Antibody Changes at a Lysine-Rich Helical Site on a Phage-Related Protein

The target is a phage-related protein from a candidate-phyla bacterium, and the site considered here lies mostly on its helices. It poses a mixed chemical problem. Lysines give much of the surface positive charge, yet greasy side chains sit between them, along with a few polar groups and an acid. A binder must cover the greasy parts without leaving charged or polar groups poorly matched.

The binder is an antibody Fv with a heavy chain (HC) and a light chain (LC), each numbered sequentially from its first residue. All structures and binding effects described here were computed, not measured. Whether any of these antibodies really binds is unknown.

Target sequence: MAWNIYFFQTARGEKVVKEFIKNLEGKTIGKISHNLDLLKIHGPFLGMPYSKKLTKEISELRIRGREEIRILYTFSKNSIYLLHAFKKKTQKTPKKEIKIAEERKNILDTI
Starting antibody: VH: EVQLQQSGPELVKPGASVKVSCKASGYDFTDSLIYWVKQSHGKSLEWIGYILPKTGRTSYNQKFKGKATLTVDKSSSTAFMHLNSLTSEDSAVYYCARLGPNTNSAMDYWGQGTSVTVSS VL: DIVLTQSPASLAVSLGQRATISCKASQSVDFEGEPFANWYQQKPGQPPKLLIYANSNRASAIPARFSGSGSGTDFTLNIHPVQEEDAATYYCQQNRNLMVTFGGGTKLEIK

In the starting model, LC F31, E32, E34 and F36 lay along the helix containing target K18, G26, I29 and S33. LC L98 packed against target H34, D37, L38 and I41, while LC R96 paired its charge with target D37. On the heavy chain, D31 formed a salt bridge with target R64, Y50 met target H42, and R57 lay on target F45. Each mutant below was compared with the template, meaning the best design up to that point.

1. HC N102->T. N102, in the third heavy loop (H3), made only slight contact with target K31, G65 and R66. The likely effect of the change was predicted to be binding neither stronger nor weaker, so the template stayed as it was. T102 kept only a faint contact with K31. Swapping one small polar side chain for another at the edge probably altered little.

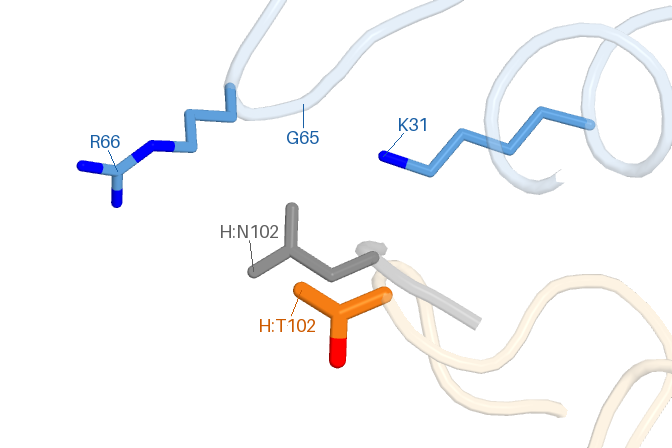
Close-up of HC N102->T with target K31, G65 and R66; the old side chain is gray, the new one orange and the target blue. In every panel, a dashed line is a polar contact in that particular model; the text goes by what most predictions agree on, which may be fewer bonds.

2. HC K54->L with HC L99->Y. K54, in the second heavy loop (H2), grazed target M48 and P49; L99, in H3, grazed target H34. With both changes in place, the binder was predicted to bind the target much worse, and the template was kept. Yet L54 packed on M48 and P49, and Y99 packed on H34. Backbone hydrogen bonds from HC L33 to target Y50 and from LC N97 to target D37 disappeared, which may have contributed. The pair cannot show which change did the harm.

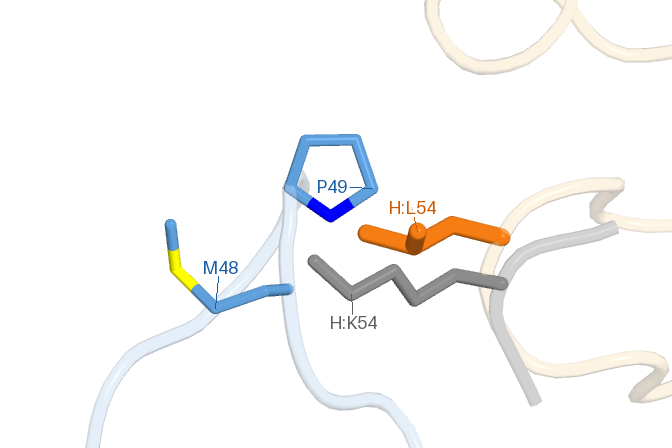
Close-up of HC K54->L beside target M48 and P49.

3. HC L99->S. This tested position 99 alone, where leucine only brushed target H34. Against the target, the mutant was predicted to perform far worse than the template, which was retained. The model gave S99 no reliable placement. So slight a contact does not explain so large a loss; perhaps the greasy leucine mattered more within the antibody than against the target.

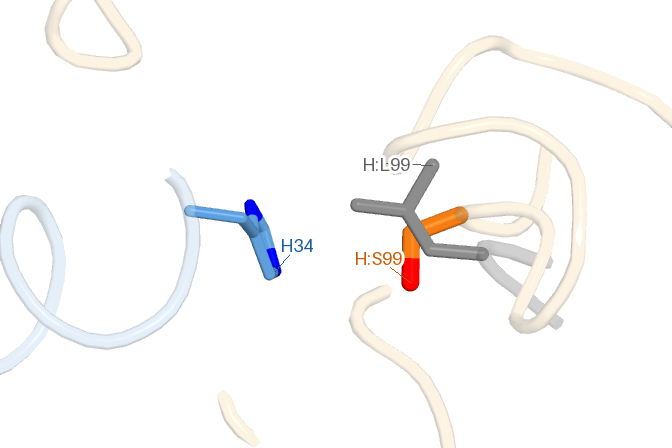
Close-up of HC L99->S beside target H34.

4. HC D31->V with LC L98->H. D31, in the first heavy loop (H1), held target R64 through a salt bridge and a backbone hydrogen bond. L98, in the third light loop (L3), packed on target H34, D37, L38 and I41. Relative to the template, the two changes together were predicted to make the interaction much weaker, and neither was carried forward. Neither new side chain could be placed with confidence. Valine cannot replace the acid's charge, and histidine is more polar than leucine, but the two effects cannot be separated.

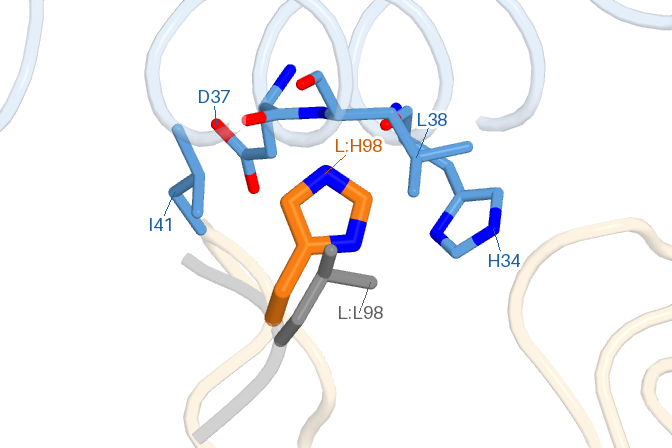
Close-up of LC L98->H, laid onto the earlier design's pose, with target H34, D37, L38 and I41.

5. HC N104->L. N104, in H3, packed on target H34 and gave it a backbone hydrogen bond. The interaction made by this mutant was predicted to lose strength against the template, which remained in place. L104 packed on target K31 and H34, but the backbone bond to H34 was gone, as were those from HC D31 to R64 and HC L33 to Y50. The added greasy contact probably did not repay those losses.

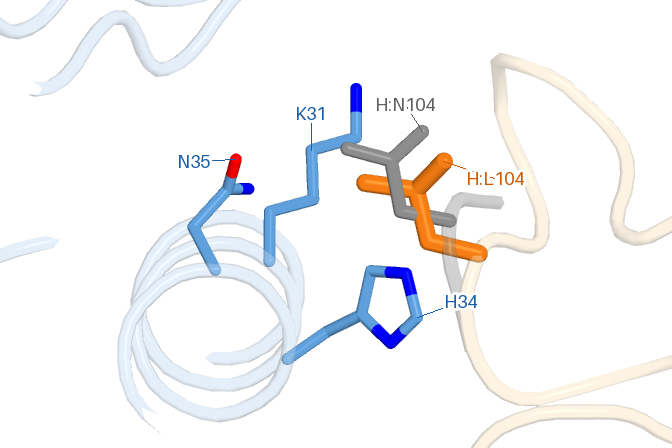
Close-up of HC N104->L with target K31, H34 and N35.

6. HC S105->K with LC E32->F. S105, in H3, packed on target H34; E32, in the first light loop (L1), lay against target K18. The likely effect of the two changes was predicted to be stronger binding, and the double mutant became the new template. K105 still packed on H34, while F32 spread over target F7, K18, I21, K22 and I29. An aromatic ring suits the greasy residues there and can also lie along lysine's carbon chain. That may have helped, though the pair does not isolate either change.

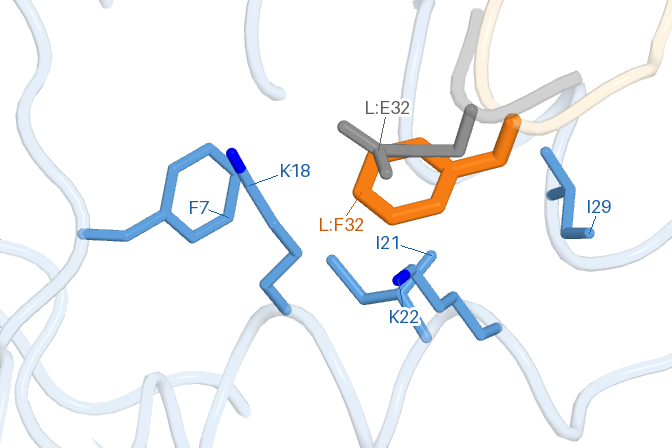
Close-up of LC E32->F with target F7, K18, I21, K22 and I29.

7. LC E34->I. E34, also in L1, packed on target G26 in the new template. With isoleucine in its place, the binder was predicted to bind the target better, and the change was carried forward. I34 packed on both G26 and I29. A greasy side chain probably suits I29 better than a charged one does, even with lysines nearby.

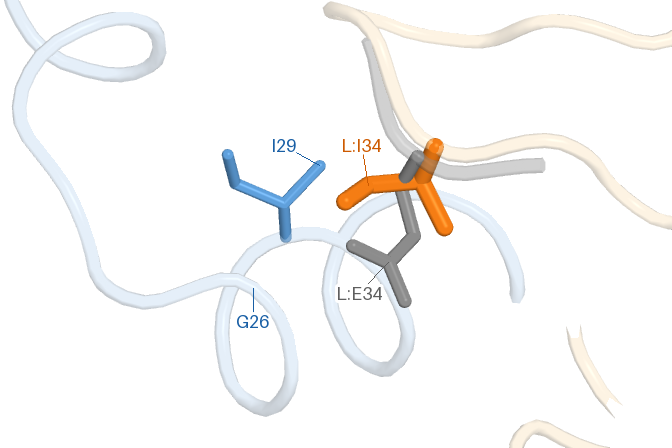
Close-up of LC E34->I with target G26 and I29.

8. LC L98->Y. In this template, L98 packed on target D37 and L38. Against the target, the tyrosine mutant was predicted to perform far worse than the template, so leucine stayed. Y98 packed on target I41 instead, and the neighboring LC R96 lost its salt bridge with D37. The bulkier ring may have disturbed a site that leucine fitted.

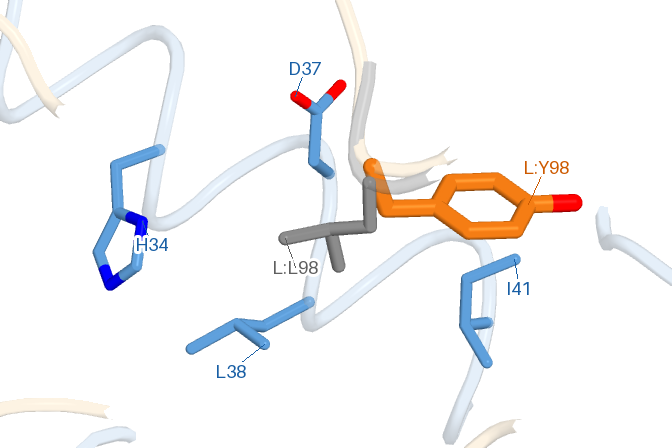
Close-up of LC L98->Y with target H34, D37, L38 and I41.

9. LC L98->P. The same leucine, with the same contacts on target D37 and L38, was replaced by proline. Relative to the template, this change was predicted to make the interaction weaker, and it was dropped. P98 still packed on D37 but no longer on L38. Proline's smaller side chain probably covered less of the greasy surface.

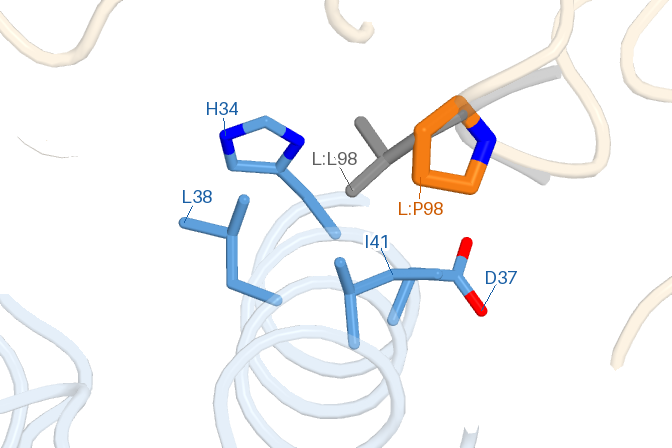
Close-up of LC L98->P with target H34, D37, L38 and I41.

10. HC T58->D. T58, in H2, made only a glancing contact with target H42. The interaction made by this mutant was predicted to keep the strength of the template, which was left unchanged. D58 made the same faint contact. At this distance, the added negative charge probably had little to act on.

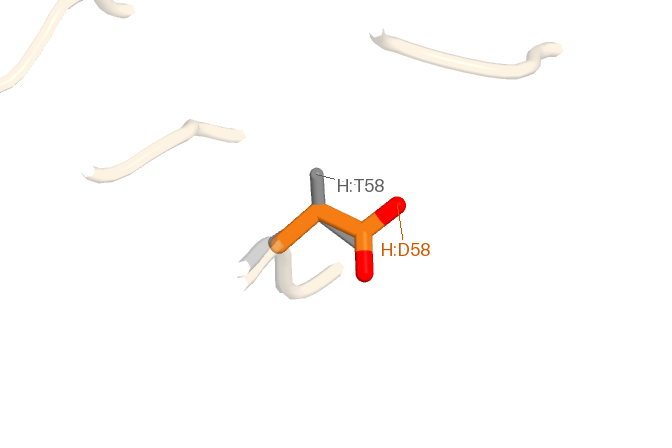
Close-up of HC T58->D, where no target residue is close enough to be drawn.

11. HC N104->F. By this stage, N104 only brushed target G30. The likely effect of phenylalanine here was predicted to be stronger binding, and the mutant became the template. F104 packed on target G26, K27 and G30. The glycines leave room for a broad ring, which may explain the gain. Leucine had lost at this position, but in an earlier template and with different contacts.

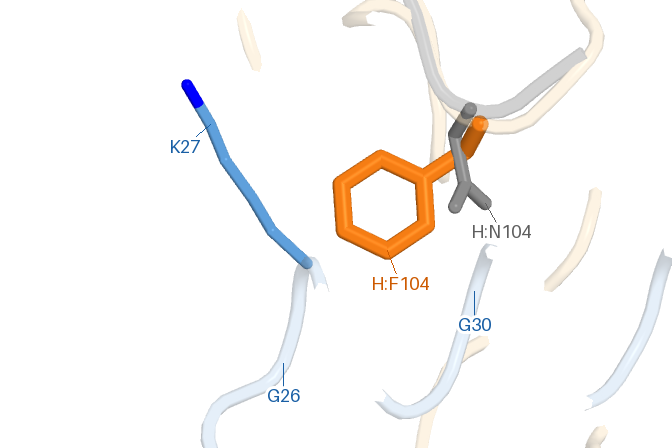
Close-up of HC N104->F with target G26, K27 and G30.

12. LC R96->Y. R96, in L3, made a salt bridge with target D37 and a hydrogen bond to target S33. With tyrosine there, the binder was predicted to bind the target worse, and arginine was kept. Y96 only skimmed S33 and D37. Tyrosine has no positive charge to pair with the acid, which is the probable reason.

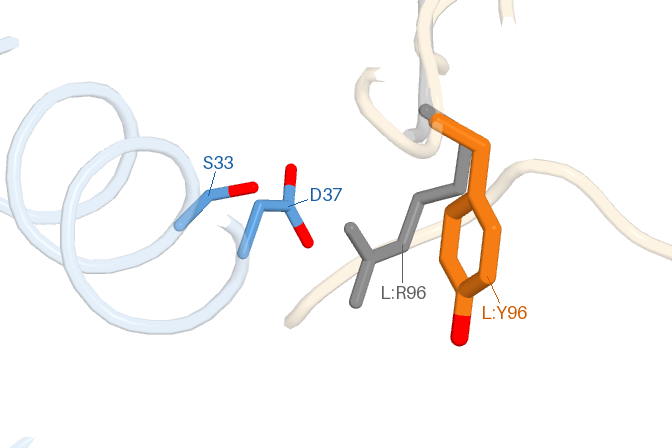
Close-up of LC R96->Y with target S33 and D37.

13. HC R57->W. R57, in H2, packed on target F45 and hydrogen-bonded to its backbone. Against the target, the tryptophan mutant was predicted to perform on par with the template, which therefore stood. W57 kept the packing on F45 but not the hydrogen bond. Good contact between two aromatic rings may have offset that loss.

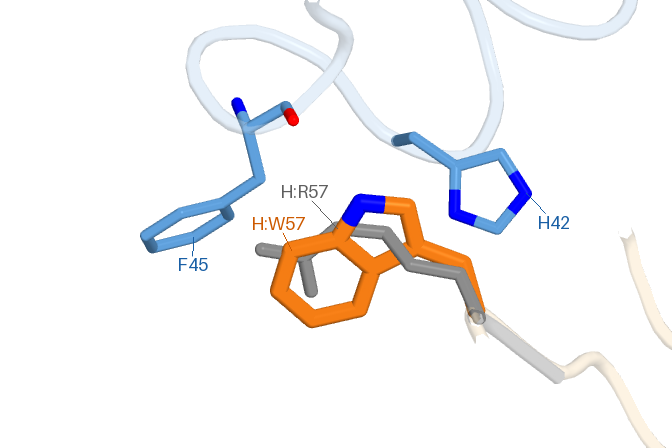
Close-up of HC R57->W with target H42 and F45.

14. LC L98->S. Leucine 98 again packed on target D37 and L38. Relative to the template, serine was predicted to make the interaction weaker, and the change was not kept. S98 formed hydrogen bonds to D37 through both its side chain and its backbone, but the packing on L38 vanished, as did R96's bonds to S33 and D37. The new polar contacts probably did not make up for what was lost.

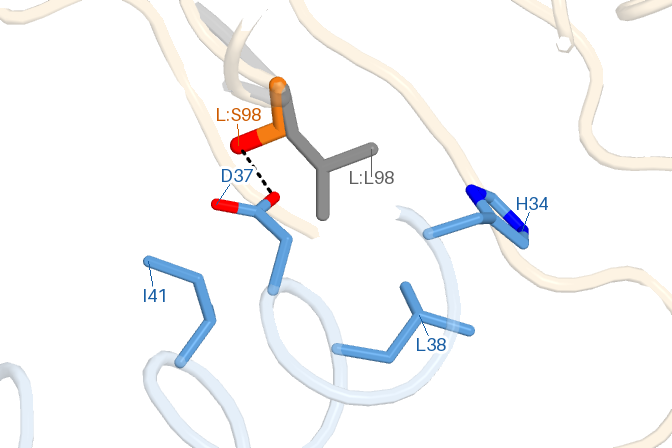
Close-up of LC L98->S with target H34, D37, L38 and I41.

15. HC Y50->R with LC F36->W. Y50, in H2, packed on target L38 and H42 and hydrogen-bonded to H42; F36, in L1, packed on target S33. The interaction made by this double mutant was predicted to lose much of its strength against the template, which was retained. Neither new side chain had a dependable position in the model. Arginine brings charge to a spot where tyrosine met a greasy residue, but the share of each change remains unknown.

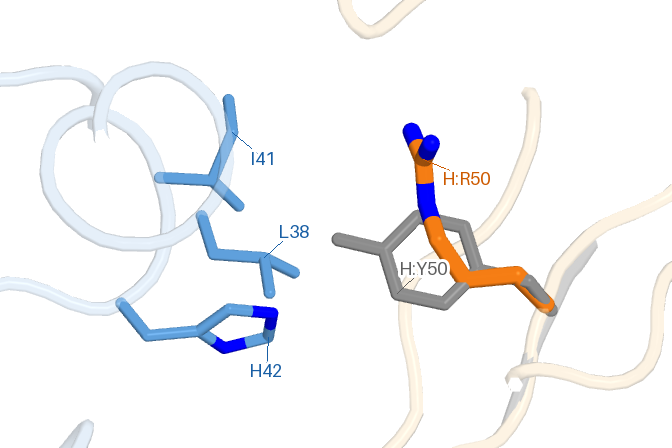
Close-up of HC Y50->R, laid onto the earlier design's pose, with target L38, I41 and H42.

16. LC F31->D. F31, in L1, packed on target I29, S33 and L36. The likely effect of aspartate was predicted to be weaker binding, and phenylalanine stayed. D31 made a hydrogen bond to S33 but lost the packing on I29 and L36. A small charged side chain is probably a poor substitute for an aromatic ring beside those greasy residues.

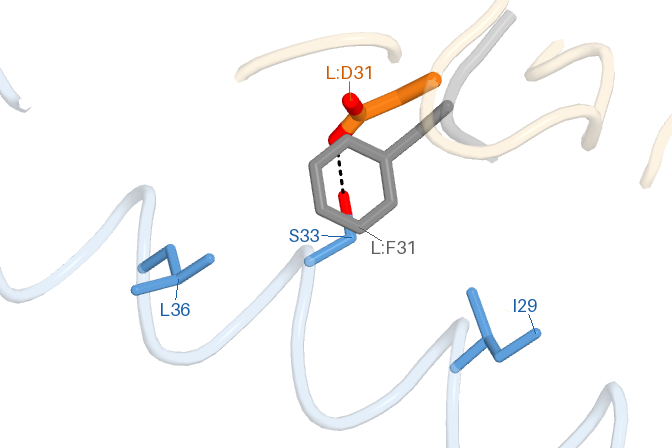
Close-up of LC F31->D with target I29, S33 and L36.

17. LC N95->S. N95, in L3, had no steady contact with the target. With serine in place, the binder was predicted to bind the target better, and the change was adopted. S95 made no steady contact either. Elsewhere, HC Y50 and LC L98 now packed on target I41, and HC K105 on target S33, while R96's hydrogen bond to S33 was lost. The contacts do not show how serine led to these shifts.

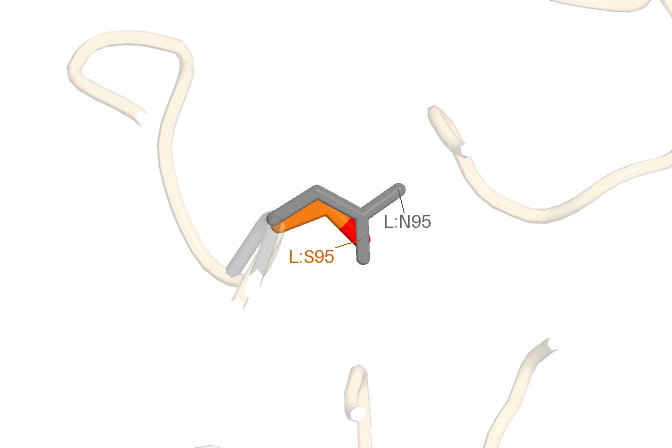
Close-up of LC N95->S, where no target residue is close enough to be drawn.

The last mutant was the overall best, and it was predicted to bind far better than the starting antibody. It carried HC N104->F and S105->K, and LC E32->F, E34->I and N95->S. In its model, K105 also formed a salt bridge with target D37.

Final antibody: VH: EVQLQQSGPELVKPGASVKVSCKASGYDFTDSLIYWVKQSHGKSLEWIGYILPKTGRTSYNQKFKGKATLTVDKSSSTAFMHLNSLTSEDSAVYYCARLGPNTFKAMDYWGQGTSVTVSS VL: DIVLTQSPASLAVSLGQRATISCKASQSVDFFGIPFANWYQQKPGQPPKLLIYANSNRASAIPARFSGSGSGTDFTLNIHPVQEEDAATYYCQQSRNLMVTFGGGTKLEIK

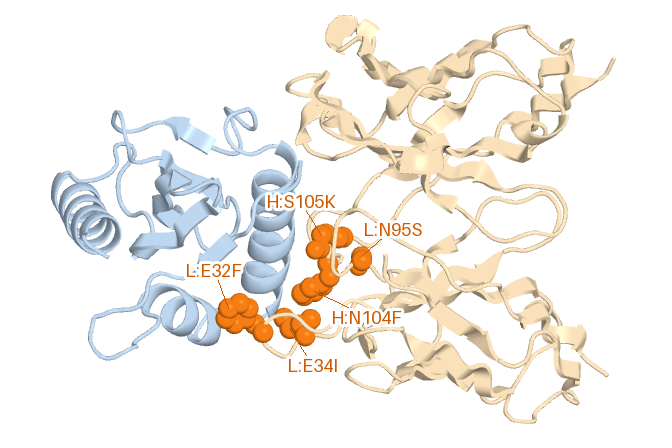
The whole final complex, with the target pale blue, the binder pale orange and the side chains that differ from the start shown as orange spheres.

What this target wants from a binder, as far as the predictions go, is greasy and aromatic cover over the helices, plus positive charge near D37. In the light chain's first loop, they favor phenylalanine at 31 and isoleucine at 34. Phenylalanine at 32 also looks favorable, though it arrived together with HC K105. Lysines nearby did not make acids the better choice: glutamate at 34 and aspartate at 31 both came out behind greasy side chains.

In the light chain's third loop, leucine at 98 is the clearest position to preserve. Tyrosine, proline and serine each weakened predicted binding, and histidine did so alongside a second change. Arginine at 96 should keep its charge for D37. Serine at 95 is favored, for reasons the contacts leave open.

On the heavy chain, the predictions favor phenylalanine at 104 in the later template and warn against serine at 99. Lysine at 105 is promising but was never tested alone. Tyrosine at 50 and aspartate at 31 are best left alone, although their losses came in pairs. Positions 102 and 58 tolerated the changes tried, and 57 accepted tryptophan in place of arginine. The main things to avoid are giving up greasy contact for a lone polar one, and breaking the charge pairing at D37.